Biochemist: The target is a DNA-binding helix-turn-helix protein from Leptospira, possibly just one domain: MDKDKRTRLKIILEYLKEEKGLNQGQVATMIGLTSGAVTKMLKNERAITNKTMLLFEHIHDISFEWFMSGFGEMILKKKGAIRSTDSNRELFQKILKRKGMIKLLESLLNLTDSQLSAVKNIVDNFKN

The starting nanobody, numbered sequentially, is: EVQLVESGGGLVQAGGSLRLSCVASGIDIEDNLMAWYRQPPGNERDWVATIFKKVKVYADSVKGRFTVSRDNAKNTLYLQMNSLEPEDTATYYCWDDKNSIWGQGTLVTVSS

The predicted pose of the binder on its target:
């Protein structure tokens, strides 16, 4: 299951080294991890969490969608695109600061599409 | 029409070499993230190698034996396979990430 994400992490690390001059320690430190944590991810000894993938998007411009799914472009669009961008950056910061939000998002990703729709309907009803 | 067409597969004895080609038409592959995958008979499709700009990354099982490269003038991706082993027997597929397309595959059979 995480084999494809580990492959994409290998690609990301080599890209950041060759194109940005960042070694694994620098990449890790910039997203609040140690180099050892990244090594454990590569060895399937530590999960690559949604928080980790969101941090790669925010800090290193690696598309969360590509990292998670393998589809789309690896690098966030170079120009003209709304980077996931001022509103998404603000959203991302709110997610990181909100206690329990990362864990909630991780739980939601385990749901089926129909289960997720049910959860969304419940949330929408709270807003009314 | 956009397509990727693999060629260069065939029957080879263990220890031999083959070069696979993937010719793109209808798209420009320069600097695209492109990859080789392989599907052994009766098994899942496995990642082999990726090229993106000047970056080349390999699966551990092929590192040191396989080399991915790209010729932008010919709009062609290559996979040089050396020191082939029977375990390398598979259908090899080319993938272009930007356009999300697969080639049709080329069969490589490595006999002992």
């Amino acid at each position: 299951m995480d084999k494809d994400k580990r492959t994409r992490l290998k690609i990301i690390l080599e890209y950041l080294k060759e194109e940005k001059g960042l070694n694994q320690g620098q990449v890790a430190t910039m997203i609040g991890l140690t180099s050892g944590a990244v090594t454990k991810m590569l060895k399937n000894e530590r999960a690559i969490t949604n928080k980790t993938m969101l941090l790669f998007e925010h800090i290193h411009d690696i598309s969360f969608e590509w990292f998670m799914s393998g589809f789309g472009e690896m690098i966030l669009k170079k120009k003209g695109a709304i980077r996931s961008t001022d509103s998404n950056r603000e959203l991302f910061q709110k997610i990181l600061k909100r206690k329990g939000m990362i864990k909630l998002l991780e739980s939601l990703l385990n749901l089926t599409d129909s289960q997720l729709s049910a959860v969304k309907n419940i949330v929408d009803n709270f807003k009314n | 029409e956009v397509q990727l067409v693999e060629s260069g597969g065939g029957l080879v004895q263990a220890g031999g070499s083959l070069r696979l080609s993937c010719v793109a038409s209808g798209i420009d592959i320069e600097d695209n993230l492109m990859a080789w995958y392989r599907q052994p008979p009766g098994n899942e499709r496995d990642w082999v190698a990726t090229i993106f700009k000047k970056v080349k990354v390999y699966a551990d099982s092929v590192k040191g034996r396989f080399t991915v490269s790209r010729d932008n003038a010919k709009n062609t991706l290559y996979l040089q396979m050396n020191s082939l082993e029977p375990e390398d027997t598979a259908t090899y597929y080319c993938w272009d990430d930007k356009n999300s397309i697969w080639g049709q595959g080329t069969l490589v059979t490595v006999s002992s």

Structural biologist: Every structure and binding effect we discuss is computed, not measured.

Biochemist: The first step combines binder substitutions Leu33Asn, Phe52Leu and Val55Glu. Leu33 packs against target Trp66 and Met74, Phe52 against Tyr15, Met74 and Ile75, and Val55 against Glu14, Tyr15 and Glu18. Is the variant a stronger binder than the starting design, or a weaker one?

Structural biologist: A far weaker one, by prediction, with no reliable pose. It probably loses hydrophobic packing while placing a negative charge beside the target's glutamates.

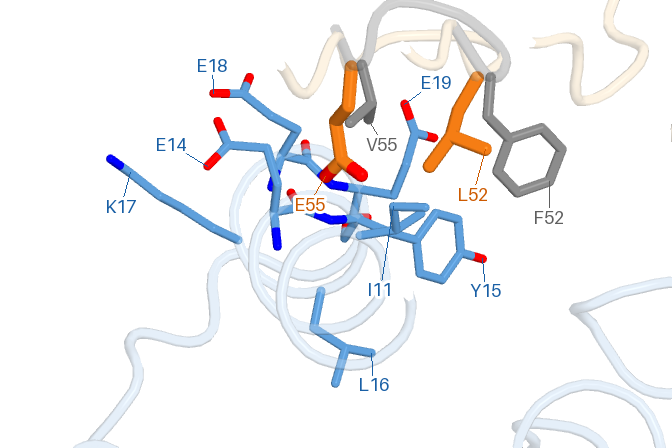
Val55Glu and Phe52Leu overlaid on the earlier pose near target Glu14, Tyr15 and Glu18, with old side chains gray, new ones orange and target residues blue. Dashes in these pictures mark polar contacts in a single prediction; the description keeps to bonds found in a majority of the models.

Biochemist: Next come Thr50His, Phe52His and Lys53Phe in CDR2. Thr50 rests on target Ile11, Phe52 on the Tyr15 patch, and Lys53 grazes Glu19. Is this version a better binder?

Structural biologist: No, it's predicted to be much poorer, and its placement is uncertain. Polar histidines may suit those hydrophobic surfaces badly.

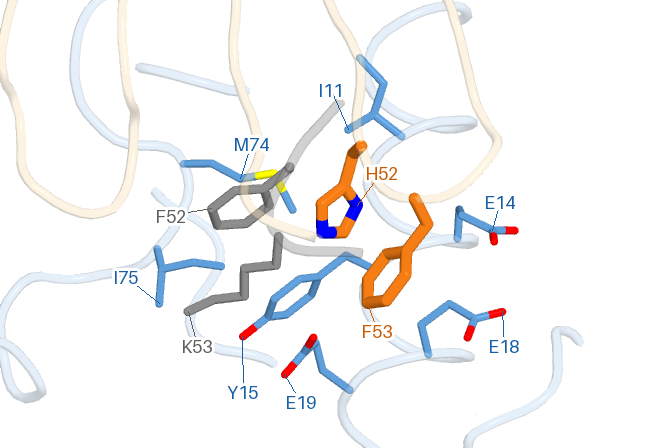
Phe52His and Lys53Phe near target Tyr15, Glu19, Met74 and Ile75.

Biochemist: Any benefit from Val57Leu, Asp97Trp and Lys98Ser? Val57 contacts target Lys10, Ile11 and Glu14. In CDR3, Asp97 hydrogen-bonds to target Trp66, and Lys98 lies against Glu73.

Structural biologist: None. They're a large predicted liability, with no dependable complex. Tryptophan cannot accept the hydrogen bond as aspartate does and may crowd the site, though any of the three could contribute.

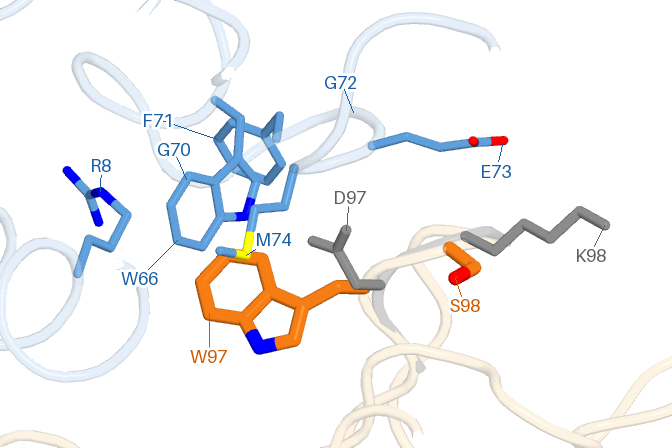
Asp97Trp and Lys98Ser overlaid on the earlier pose near target Trp66 and Glu73.

Biochemist: Tell me whether Phe52Met, Val55Gln and Asp97Gly leave binding better or worse. The old residues contact the target around Met74, Glu14 and Trp66, respectively.

Structural biologist: Far worse in the prediction, which settles on no pose. Losing an aromatic ring and a hydrogen-bonding side chain together may be too costly.

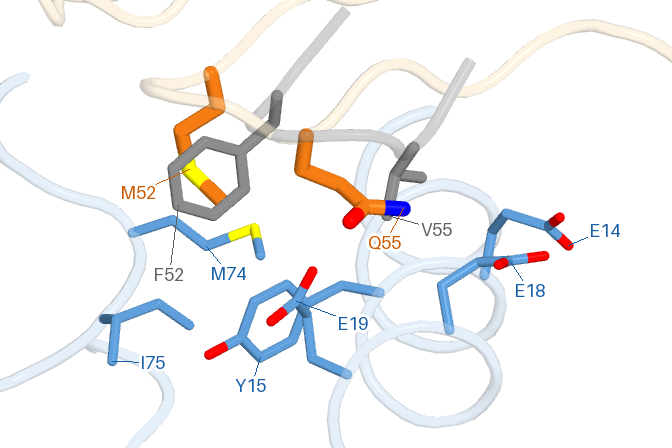
Phe52Met and Val55Gln near target Glu14, Tyr15, Glu18 and Met74.

Biochemist: Binder Ser100, in CDR3, only brushes target Gly72. Does Ser100Asn make the association less stable?

Structural biologist: Yes, it's predicted to be less stable. Yet Asn100 packs against target Phe71, and binder Asp97 gains contact with Phe71 and a hydrogen bond to the Gly72 backbone. Those contacts don't explain the decline.

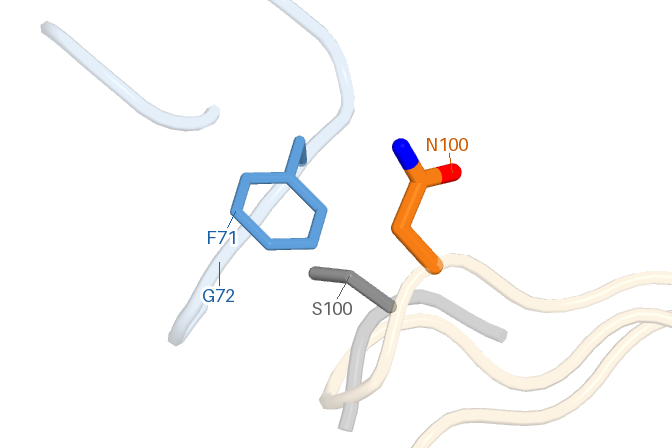
Ser100Asn beside target Phe71 and Gly72.

Biochemist: Now Asp97Ser alone, replacing the hydrogen-bond partner of target Trp66. Weaker or stronger?

Structural biologist: Stronger, as modelled, so it becomes the running best. Ser97 keeps the Trp66 bond and adds hydrogen bonds to the backbone of target Gly70 and Gly72, including a backbone-to-backbone bond with Gly72. A small, neutral hydroxyl can both donate and accept, so it probably fits this loop better than a carboxylate.

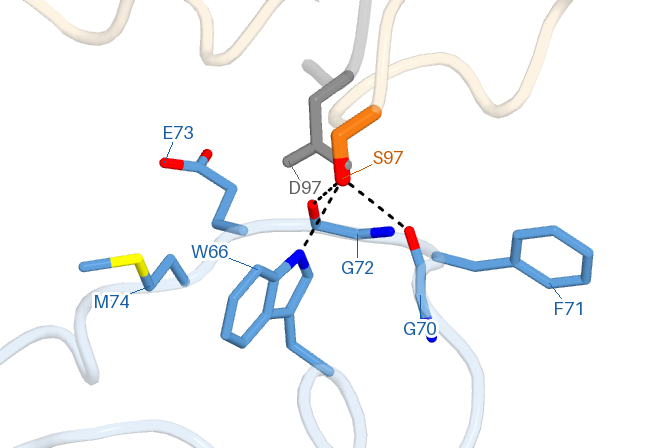
Asp97Ser beside target Trp66, Gly70 and Gly72.

Biochemist: In the running best, binder Lys53 has no lasting target contact. Does Lys53Leu give a stronger binder or a weaker one?

Structural biologist: A much weaker one, computationally, although Leu53 packs against target Glu19. That contact doesn't account for it. Losing a positive charge near an acidic surface might matter in this background.

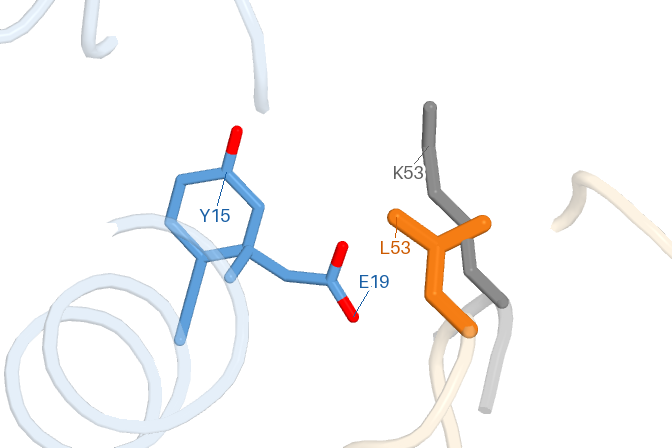
Lys53Leu near target Tyr15 and Glu19.

Biochemist: Take Thr50Asn, Val55Tyr, Ser97Gly and Lys98Ile. Thr50 touches target Ile11, Val55 the helix from Glu14 to Glu19, and Ser97 Trp66 and the glycine loop. Lys98 now forms a salt bridge with target Glu73. Is this a better binder?

Structural biologist: No, it's predicted to be far poorer, without a trustworthy pose. Removing both the hydroxyl and the charge from CDR3 is a plausible cause, and tyrosine may crowd the helix.

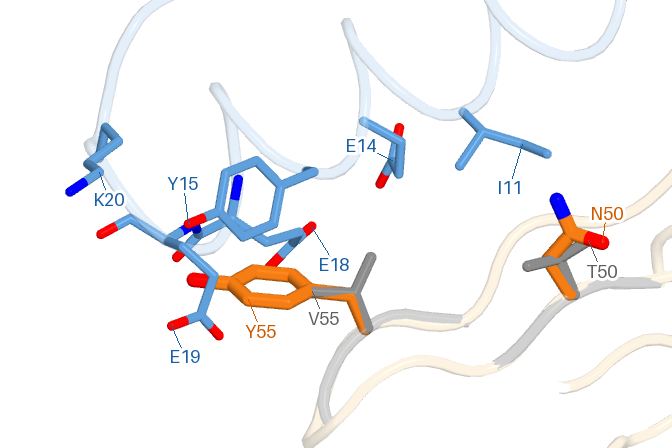
Val55Tyr and Thr50Asn overlaid on the earlier pose near target Ile11, Glu14, Tyr15 and Glu18.

Biochemist: Any benefit from Lys56Glu, Val57Pro, Tyr58Asp and Ser97Ile? Lys56 skims target Glu14, Val57 packs around Ile11, Tyr58's backbone hydrogen-bonds to Lys10, and Ser97 bonds to Trp66 and the loop.

Structural biologist: None. The predicted loss is large, and the docking is unresolved. Proline could distort the binder's strand, the acids could repel target Glu14, and isoleucine lacks serine's hydroxyl.

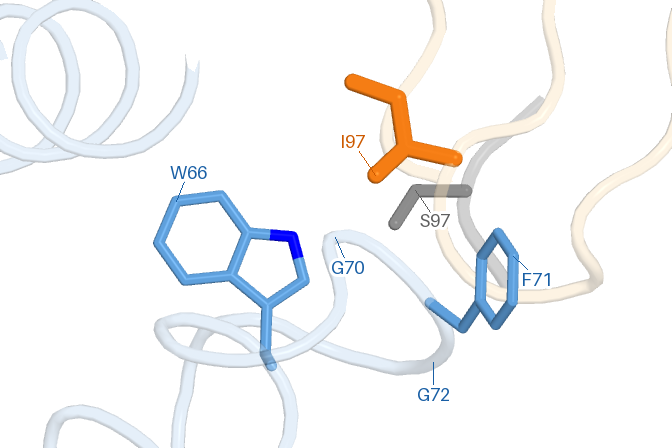
Ser97Ile overlaid on the earlier pose near target Trp66, Gly70 and Gly72.

Biochemist: Tell me how Thr50Val, Lys98Ser and Ser100Tyr leave binding. The old residues meet target Ile11, Glu73 and, in this background, Phe71, respectively.

Structural biologist: Far worse, by prediction, with no clear binding mode. Serine cannot keep the salt bridge, which may matter, but this step doesn't isolate it.

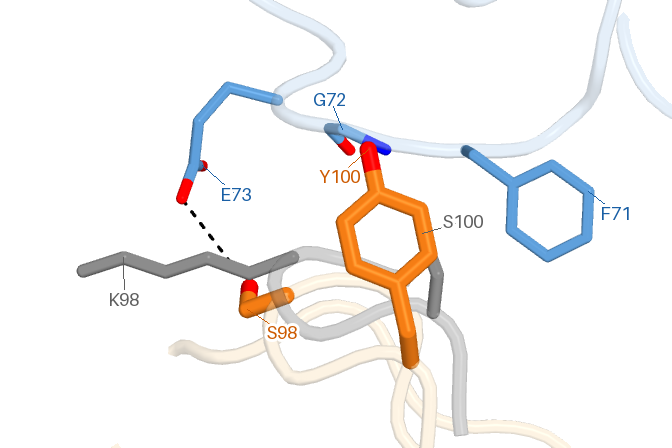
Ser100Tyr and Lys98Ser near target Phe71, Gly72 and Glu73.

Biochemist: Do Leu33Phe, Tyr58Trp and Trp95Ile destabilize the association? Leu33 sits against target Trp66 and Met74, Tyr58 bonds to Lys10, and Trp95 packs against Phe71.

Structural biologist: Yes, greatly, in the computation, and no convincing pose emerges. Isoleucine probably cannot cover target Phe71 as tryptophan does, while phenylalanine may fit leucine's space poorly.

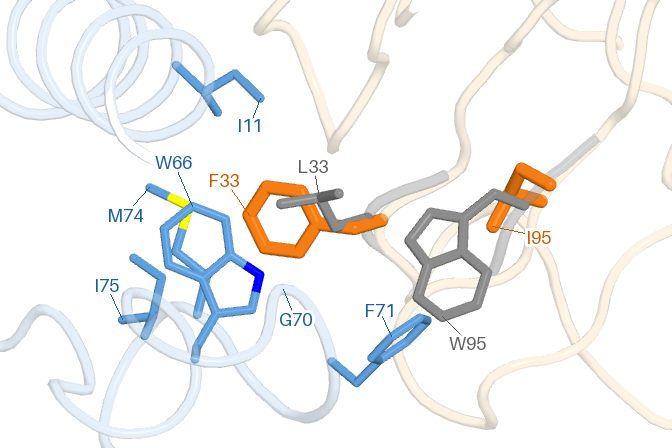
Leu33Phe and Trp95Ile near target Trp66, Phe71 and Met74.

Biochemist: Now Lys53Leu, Val55Thr, Lys56Arg and Ser100Asn together. Lys53 has no stable contact, Val55 lies along target Glu14, Tyr15, Glu18 and Glu19, Lys56 grazes Glu14, and Ser100 touches Phe71. Weaker or stronger?

Structural biologist: Predicted stronger, and all four carry forward. Thr55 still packs against target Glu14 and Tyr15, and hydrogen-bonds to Glu19 through side chain and backbone. Binder Lys54 gains a backbone bond to Glu19, and Leu53 packs against that glutamate. Arg56 and Asn100 keep their predecessors' contacts, while Ser97 loses its bond to target Gly70.

Threonine offers valine's shape plus a hydroxyl, which may suit this acidic spot, though it isn't tested alone. Lys53Leu and Ser100Asn each hurt singly, so context evidently matters.

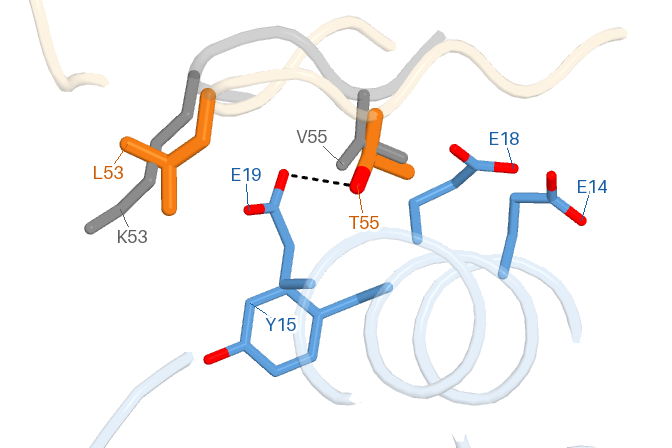
Val55Thr and Lys53Leu near target Glu14, Tyr15, Glu18 and Glu19.

Biochemist: Binder Tyr58 bonds to target Lys10 through its backbone. Is the Tyr58Gln variant stronger or weaker than the running best?

Structural biologist: Neither; predicted binding is about equal, so tyrosine stays. Gln58 makes the same backbone bond, which suggests the ring contributes little.

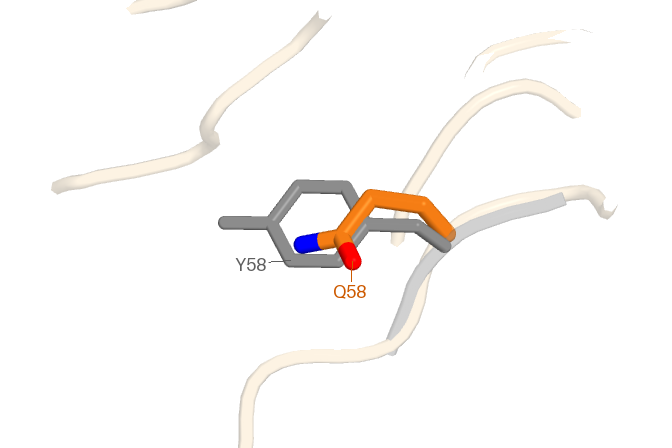
Tyr58Gln, with no target residue close enough to be drawn.

Biochemist: Do Leu33Trp, Thr50Ser and Tyr58Glu make a better binder? The old residues contact target Trp66 and Met74, Ile11, and Lys10, respectively.

Structural biologist: No, a much poorer one by prediction. Trp33 packs against target Ile11, Tyr15 and Met74 but leaves Trp66. Ser50 hardly reaches Ile11, and Glu58 hardly reaches Lys10. The large ring may displace its neighbours, and serine lacks threonine's packing methyl.

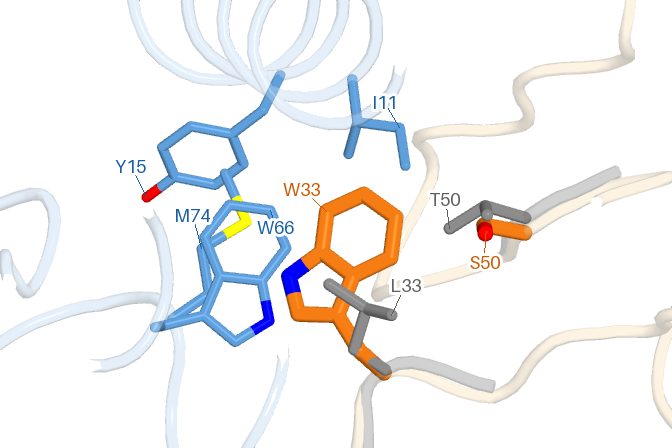
Leu33Trp and Thr50Ser near target Ile11, Tyr15, Trp66 and Met74.

Biochemist: Any benefit from Ile29Val, Lys98Arg and Asn100Ser? Ile29, in CDR1, makes no consistent target contact, Lys98 pairs with target Glu73, and Asn100 rests on Phe71.

Structural biologist: None. They're a predicted liability. Arg98 keeps the salt bridge, Ser100 still touches Phe71, and Val29 stays out of contact, so the contacts offer no explanation.

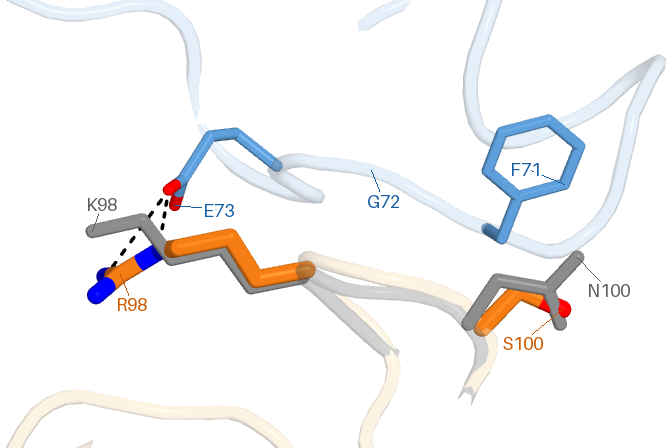
Lys98Arg and Asn100Ser near target Phe71, Gly72 and Glu73.

Biochemist: Tell me whether Asp28Asn, Asp31Lys and Lys54Asn leave binding better or worse. Neither CDR1 aspartate steadily touches the target, while Lys54 packs against target Glu19 and bonds to it through the backbone.

Structural biologist: Better, as predicted, making this the running best. Asn54 keeps the backbone bond but loses the packing, and Asn28 and Lys31 make no lasting contact. The contacts don't explain the gain. A more positive binder might complement the target's acidic patches.

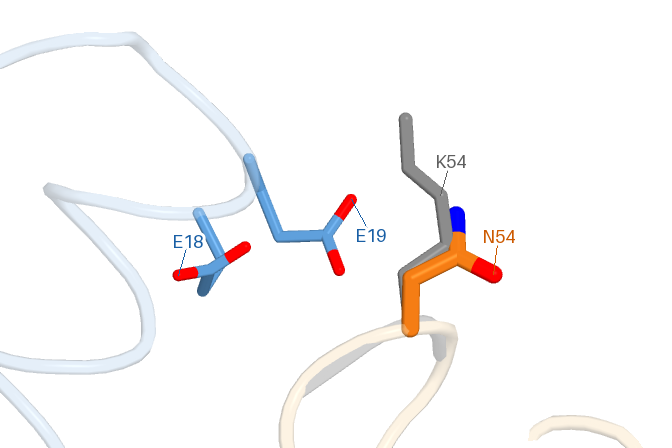
Lys54Asn near target Glu18 and Glu19.

Biochemist: Do Arg56Lys, Ser97Asp and Asn100Ser make the association less stable? Arg56 brushes target Glu14, Ser97 bonds to Trp66 and Gly72, and Asn100 contacts Phe71.

Structural biologist: Yes, far less in the prediction, with no secure pose. All three restore starting residues, so the background appears to matter. I suspect Ser97Asp most, since it reverses a substitution that helped alone.

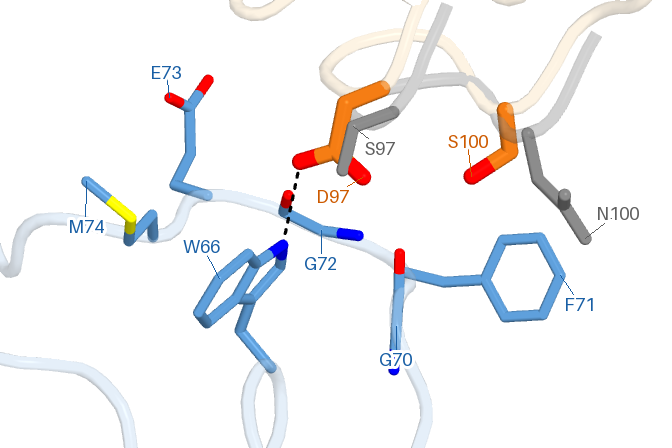
Ser97Asp and Asn100Ser near target Trp66, Phe71 and Gly72.

Biochemist: Consider Asn54Arg, Ser97Gln and Asn100Ser. Asn54's backbone bonds to target Glu19, Ser97 to Trp66 and Gly72, and Asn100 touches Phe71. Weaker or stronger?

Structural biologist: Predicted much weaker. Arg54 adds a salt bridge with target Glu19 and a bond to the Glu18 backbone. However, Gln97 bonds to the Gly70 and Gly72 backbone without reaching Trp66, and Ser100 scarcely meets Phe71. Binder Thr55 loses its bonds to Glu19, and Leu33 its contact with Met74. The longer side chains may shift the whole fit.

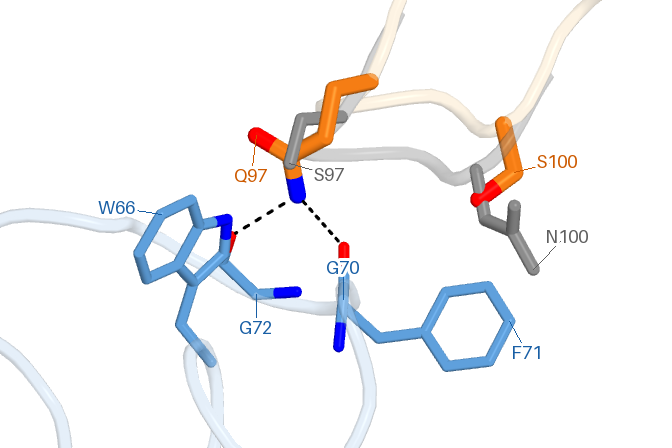
Ser97Gln and Asn100Ser near target Trp66, Gly70, Phe71 and Gly72.

Biochemist: Do Phe52Ile, Thr55Asp and Trp95His give a stronger binder or a weaker one? Phe52 covers target Tyr15, Met74 and Ile75, Thr55 bonds to Glu19, and Trp95 packs against Gly70 and Phe71.

Structural biologist: A far weaker one, by prediction, that cannot be placed with confidence. Two large hydrophobic side chains shrink, and aspartate probably repels the target's glutamates.

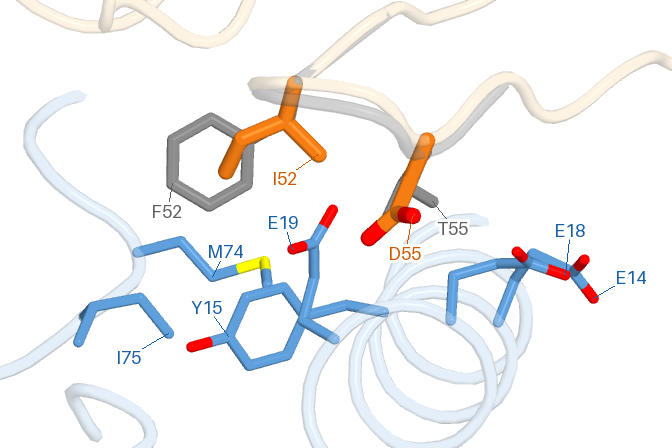
Thr55Asp and Phe52Ile overlaid on the earlier pose near target Glu14, Tyr15, Glu19 and Met74.

Biochemist: Which design is best overall?

Structural biologist: The one carrying Asp28Asn, Asp31Lys, Lys53Leu, Lys54Asn, Val55Thr, Lys56Arg, Asp97Ser and Ser100Asn. It is predicted to bind far better than the start, with a confidently modelled interface.

Its sequence is: EVQLVESGGGLVQAGGSLRLSCVASGINIEKNLMAWYRQPPGNERDWVATIFLNTRVYADSVKGRFTVSRDNAKNTLYLQMNSLEPEDTATYYCWDSKNNIWGQGTLVTVSS

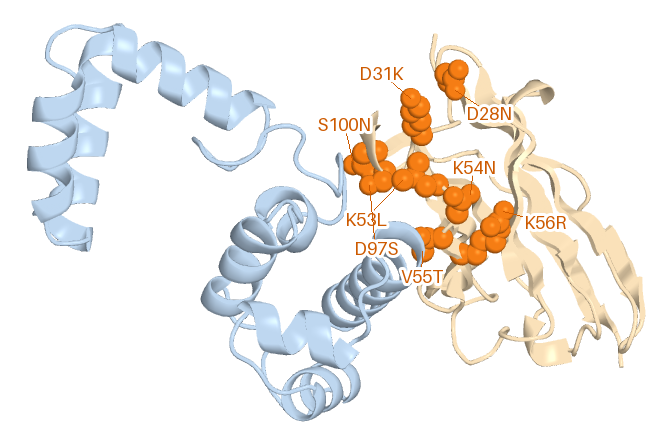
The final complex, with the target pale blue, the binder pale orange and side chains that differ from the start as orange spheres.

Biochemist: So what does this target want from a binder?

Structural biologist: The predictions favor a hydrophobic centre: binder Leu33 against target Trp66 and Met74, Phe52 against Tyr15, Met74 and Ile75, and Trp95 against Phe71. Binder Trp47, Thr50 and Val57 cover target Ile11. These positions change only in combinations, if at all, so their individual importance is inferred.

Around that centre, they favor small hydroxyl side chains: Ser97 for target Trp66 and the glycine loop, the best-isolated gain, and Thr55 for Glu19. Binder Asp46, Asp60 and Lys98 supply opposite charges for target Lys3, Lys10 and Glu73. Binder positions 54 and 58 bond through their backbones, and glutamine is tolerated at 58.

The predictions argue against combinations that resize the central hydrophobic residues, put acids at binder positions 55 or 56, remove the charge at 98, or replace serine at 97. They also warn against trusting an added contact, since Leu53 and Asn100 each gain one yet fare worse when introduced alone.